Variants of a minibinder against a bacterial RNHCP domain-containing protein

Target sequence: MKKHGHYCKVCGEYKANEKFSGKGHAAHICKSCASLPPEKQAEQMTVNRLLNLPWRLSKEQISWLKNRMKDKRPEVRALAKEQYEMRFPPKRLEDIEDDFIE

Starting binder sequence: SLRRVYREFAELVRKESKSETFKHNAEILRRYIENGTKEEIINQLYTLFSNARAALPKLEHLWRARRLLFRMLHLVED

Every structure and binding outcome here is a prediction drawn from a modeled interface, not a measurement.

1. H74E changes helix 4 of the starting binder, which has no reliable pose and so no assignable contacts. Does the variant bind more tightly than this parent sequence? Result: No; predicted binding is weaker. The variant also lacks a reliable pose, so contacts cannot explain the drop.

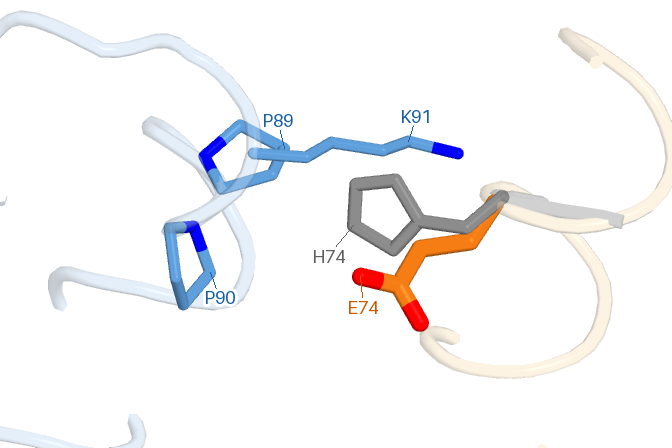
H74E near target Pro89, Pro90 and Lys91 (blue), with the old side chain gray, the new one orange and the parent overlaid on the variant's pose. Only one of the repeated predictions is pictured each time, with dashes for its possible hydrogen bonds; a bond that most other predictions lack is treated as absent in the text.

2. S1N and Y46L alter the binder's first residue and helix 3, again without known contacts. Would this variant bind more weakly than the parent sequence, or more strongly? Result: More weakly, by prediction. The pose stays uncertain, and neither mutation can be singled out.

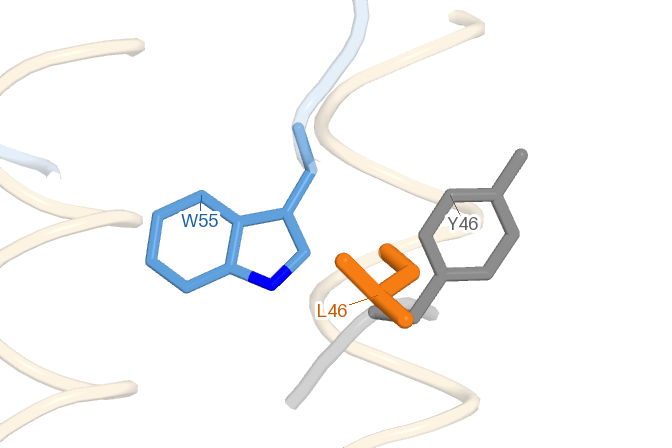
Y46L beside target Trp55.

3. R4N and R67Y replace binder arginines in helices 1 and 4, neither with a known partner. Is this bad news for binding? Result: Yes, predicted binding falls. No dependable pose emerges to suggest why.

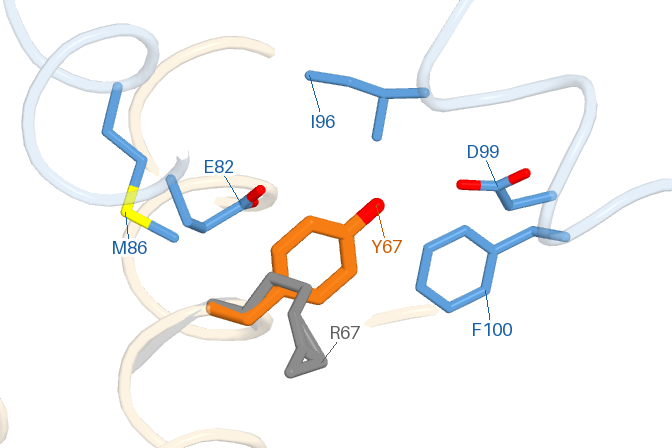
R67Y near target Glu82, Met86 and Phe100, with the parent overlaid on the variant's pose.

4. Y46E and R66Q change binder residues in helices 3 and 4, also without known partners. If they were made, would binding suffer? Result: No, predicted binding improves greatly, and this variant becomes the parent sequence. Binder Glu46 rests against target Trp55 and forms a salt bridge with target Arg56. Binder Gln66 hydrogen-bonds to the target's Leu51 backbone and Gln83, and touches its Met86. Charge pairing and a shorter, neutral hydrogen-bonding side chain plausibly suit these sites, though their contributions cannot be separated.

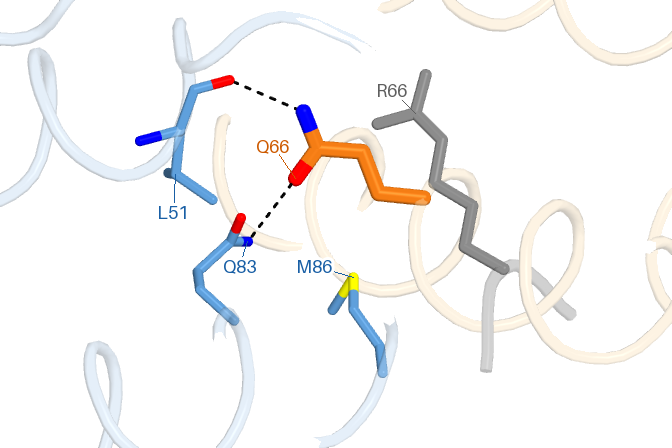
R66Q among target Leu51, Gln83 and Met86.

5. W63R replaces a binder tryptophan in helix 4 that lies against target Leu51, Leu79 and Glu82, hydrogen-bonding to the last. Is binding better afterward, or not? Result: Better, yes, as modeled, and the mutation joins the parent sequence. Binder Arg63 still reaches the leucines and forms a salt bridge with target Glu82. Its long stem probably preserves nonpolar contact while its charged tip complements the acid.

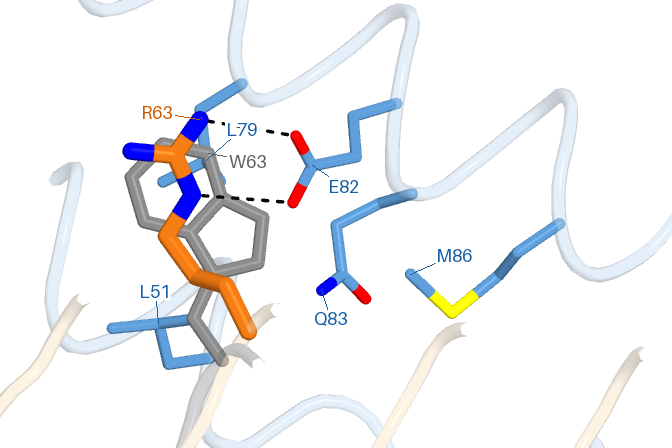
W63R among target Leu51, Leu79 and Glu82.

6. F70M and H74E alter binder helix 4, where Phe70 contacts target Trp55, Met86 and Arg87, and His74 touches target Pro89 and hydrogen-bonds to the target's Met86 backbone. Does this variant bind more tightly than the parent sequence? Result: No; predicted binding is far weaker. The new side chains keep those packing partners, but the hydrogen bond disappears, as do the links from binder Glu46 to target Arg56 and binder Phe49 to target Pro54. Glutamate cannot donate to a backbone carbonyl and methionine lacks a flat ring, so either may contribute.

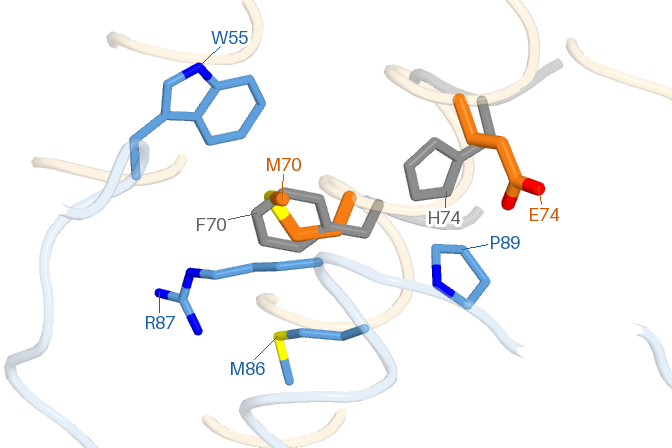
F70M and H74E with target Trp55, Met86, Arg87 and Pro89.

7. E46N and L73F change residues in binder helices 3 and 4 that touch target Trp55, with Glu46 also pairing with target Arg56. Should these mutations be avoided? Result: Not necessarily; together they are predicted to be neutral, and the parent sequence stays. Both new residues still meet the tryptophan, but the salt bridge is gone. Either that bridge is dispensable or the larger binder Phe73 compensates.

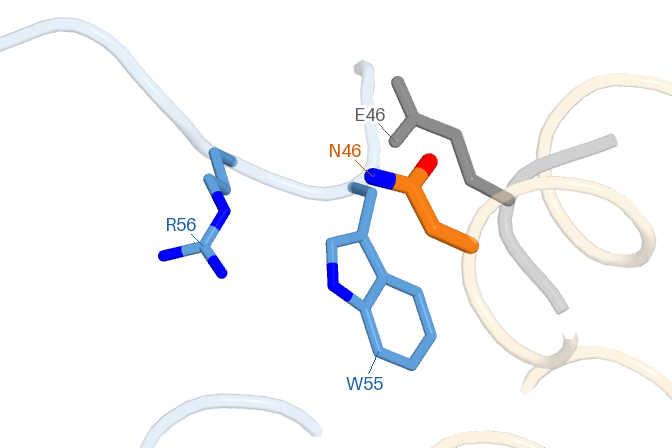
E46N beside target Trp55 and Arg56.

8. R67K replaces a binder arginine in helix 4 that leans on target Glu82 and forms a salt bridge with it. Would the variant bind more weakly, or more strongly? Result: Probably neither; predicted binding is roughly equal, and the parent sequence keeps Arg67. Lysine retains these interactions and also reaches target Met86, suggesting that either positive side chain serves.

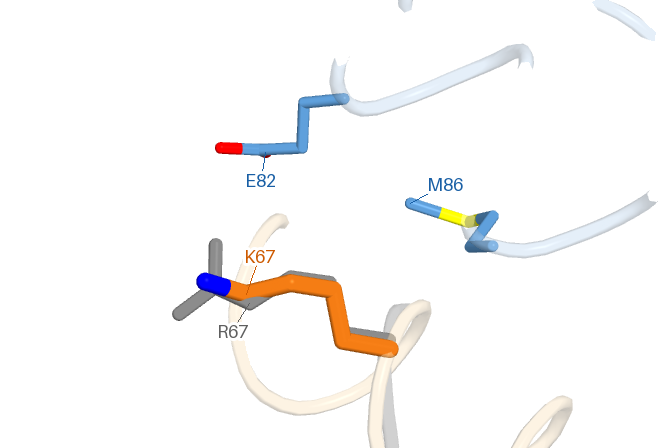
R67K beside target Glu82 and Met86.

9. F49I removes a ring in binder helix 3 that sits against target Pro54 and Trp55. Is this bad news for binding? Result: Yes, predicted binding falls sharply. Binder Ile49 reaches only the tryptophan and the pose shifts, costing the packing of binder Leu45 against target Trp55 and binder Arg67 against target Glu82. A broad aromatic face likely spans the proline and tryptophan as a shorter, branched side chain cannot.

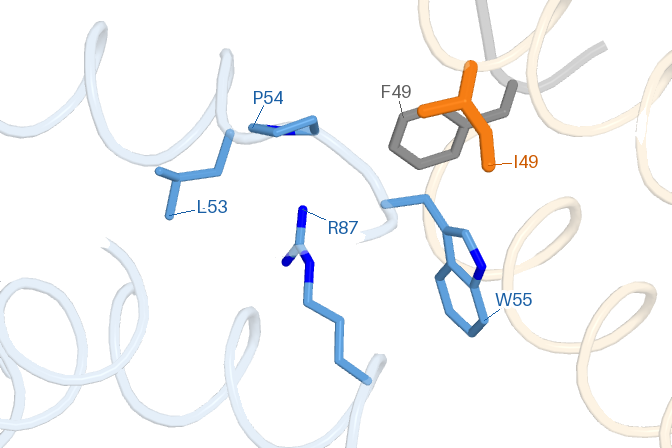
F49I with target Leu53, Pro54, Trp55 and Arg87.

10. L62F enlarges a residue in binder helix 4 that only grazes target Leu51. If it were made, would binding suffer? Result: No, it is expected to hold steady, and the parent sequence is retained. Binder Phe62 settles against target Leu51, while binder Arg63 loses touch with target Leu79. The gain and loss may cancel.

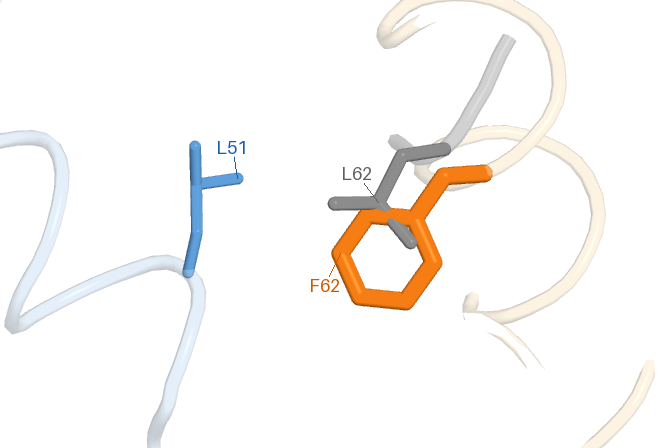
L62F beside target Leu51.

11. L69M changes a residue in binder helix 4 that just brushes target Trp55. Is binding better afterward, or not? Result: Not better; the prediction is essentially unchanged, and the mutation is not kept. Methionine makes equally marginal contact, so this position probably contributes little.

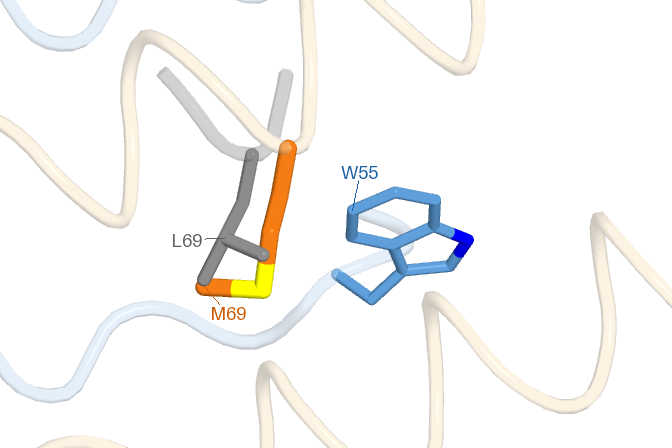
L69M near target Trp55.

12. E46S and Q66I replace binder Glu46, which engages target Trp55 and Arg56, and binder Gln66, which engages target Leu51, Gln83 and Met86. Should this pair be avoided? Result: Yes, predicted binding drops. Packing against the tryptophan and methionine survives, but the salt bridge and the glutamine's hydrogen bonds vanish. Since variant 7 tolerates losing that bridge, isoleucine's nonpolar side chain is the likelier cause, though it is not tested alone.

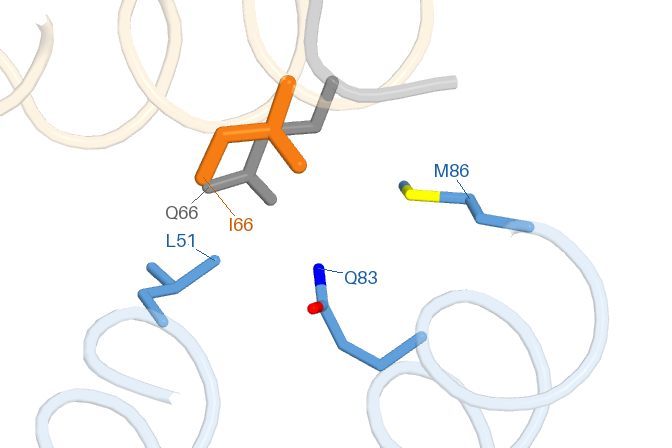
Q66I among target Leu51, Gln83 and Met86.

13. E46D shortens the binder acid beside target Trp55 and Arg56, while F70M replaces the ring against target Trp55, Met86 and Arg87. Does this variant bind more tightly than the parent sequence? Result: No; modeled binding is weaker. Packing partners remain, but binder Asp46 makes no salt bridge, presumably for lack of reach. F70M also appears in variant 6, hinting that methionine fills this site less well, although neither variant isolates it.

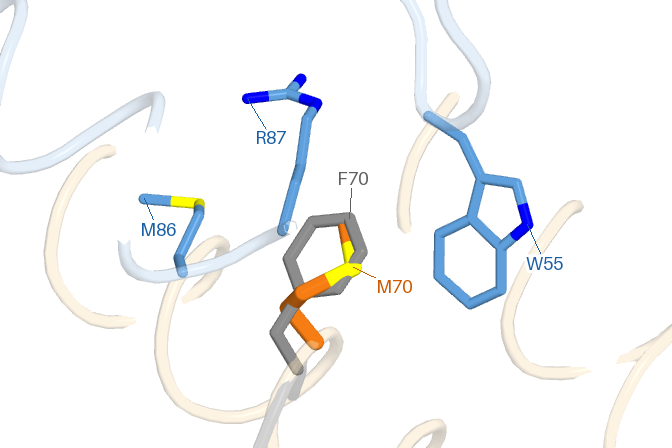
F70M among target Trp55, Met86 and Arg87.

14. F49V and Q66S shrink binder Phe49, which covers target Pro54 and Trp55, and binder Gln66, which meets target Leu51, Gln83 and Met86. Would binding be weaker, or stronger? Result: Far weaker, by prediction. Binder Val49 has no consistent contact, and binder Ser66 keeps only target Met86. The binder shifts: its Leu45, Arg63 and Arg67 lose packing contacts, while its Arg53 meets target Leu51 and its His74 and Glu77 meet target Trp55. Both replacements are probably too short to do their predecessors' work.

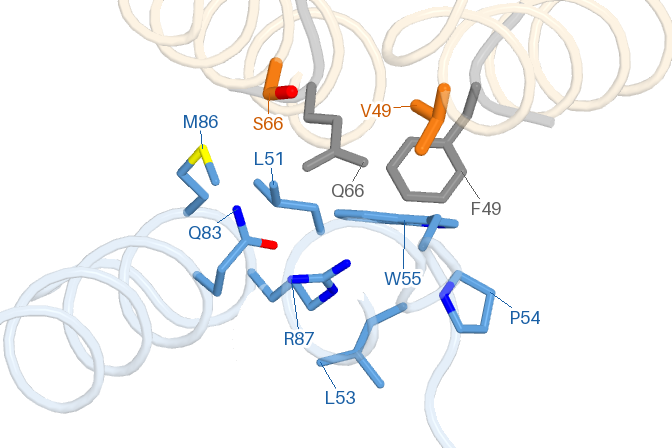
Q66S and F49V with target Leu51, Pro54, Trp55, Gln83 and Met86.

15. F49S replaces the binder ring on target Pro54 and Trp55, and R63V the arginine against target Leu51, Leu79 and Glu82. Is this bad news for binding? Result: Yes, computed binding declines. In a shifted pose, binder Ser49 touches only target Trp55, which binder Leu69 now also meets. Binder Val63 touches target Glu82 without a salt bridge, and binder Arg67 stops packing there. Losing the ring and the charge plausibly hurts, but the contacts do not explain why the drop is milder than with F49I alone.

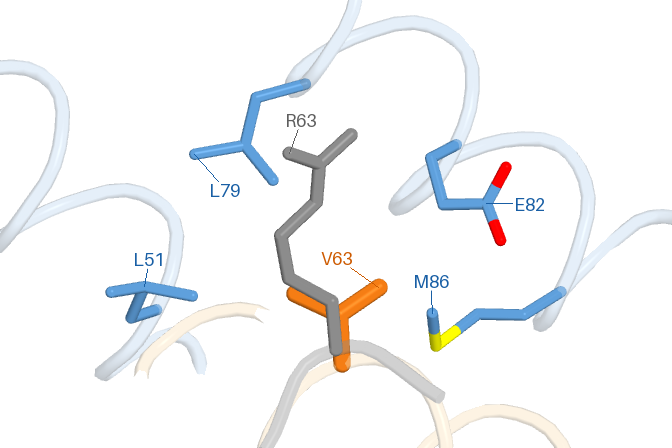
R63V among target Leu51, Leu79, Glu82 and Met86.

16. F49I and L73A trim binder residues that lie against target Trp55, with Phe49 also covering target Pro54. If they were made, would binding suffer? Result: Yes, predicted binding suffers greatly. Both still touch the tryptophan, but the proline contact is lost and the pose moves. Binder Ile42 replaces binder Leu45 against target Trp55, and binder Glu77 forms a salt bridge with target Arg56. F49I alone causes a large drop, so it may account for this one, leaving the effect of L73A unclear.

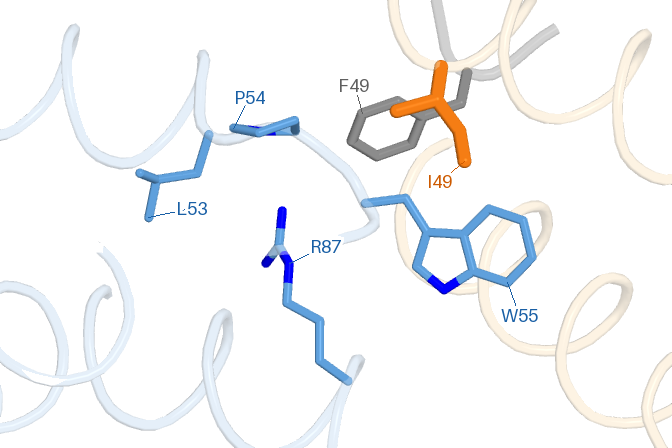
F49I near target Leu53, Pro54, Trp55 and Arg87.

The best design overall is variant 5, which carries Y46E, W63R and R66Q and is predicted to bind far better than the start.

Final binder sequence: SLRRVYREFAELVRKESKSETFKHNAEILRRYIENGTKEEIINQLETLFSNARAALPKLEHLRRAQRLLFRMLHLVED

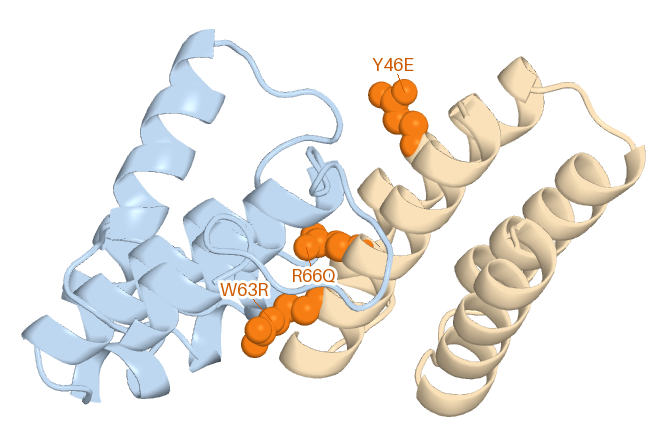
The final complex, with the target pale blue, the binder pale orange and the side chains changed by Y46E, W63R and R66Q as orange spheres.

The predictions favor a binder whose helices 3 and 4 surround target Trp55 with binder Leu45, Glu46, Phe49, Phe70 and Leu73. The aromatic ring at binder position 49 has the clearest support, since every variant replacing it shifts the pose and fares worse. They also favor a long positive side chain at binder position 63, reaching from the target's leucines to its Glu82, and either arginine or lysine at 67. On evidence from paired mutations, the binder does well with glutamine at 66 and histidine at 74 for backbone hydrogen bonds, phenylalanine at 70, and glutamate at 46, although asparagine is tolerated there alongside L73F. Binder positions 62 and 69 accept the hydrophobic swaps tried without benefit. The changes to avoid are shrinking binder Phe49 and, less certainly, giving up the ring at 70 or the hydrogen bonds at 66 and 74.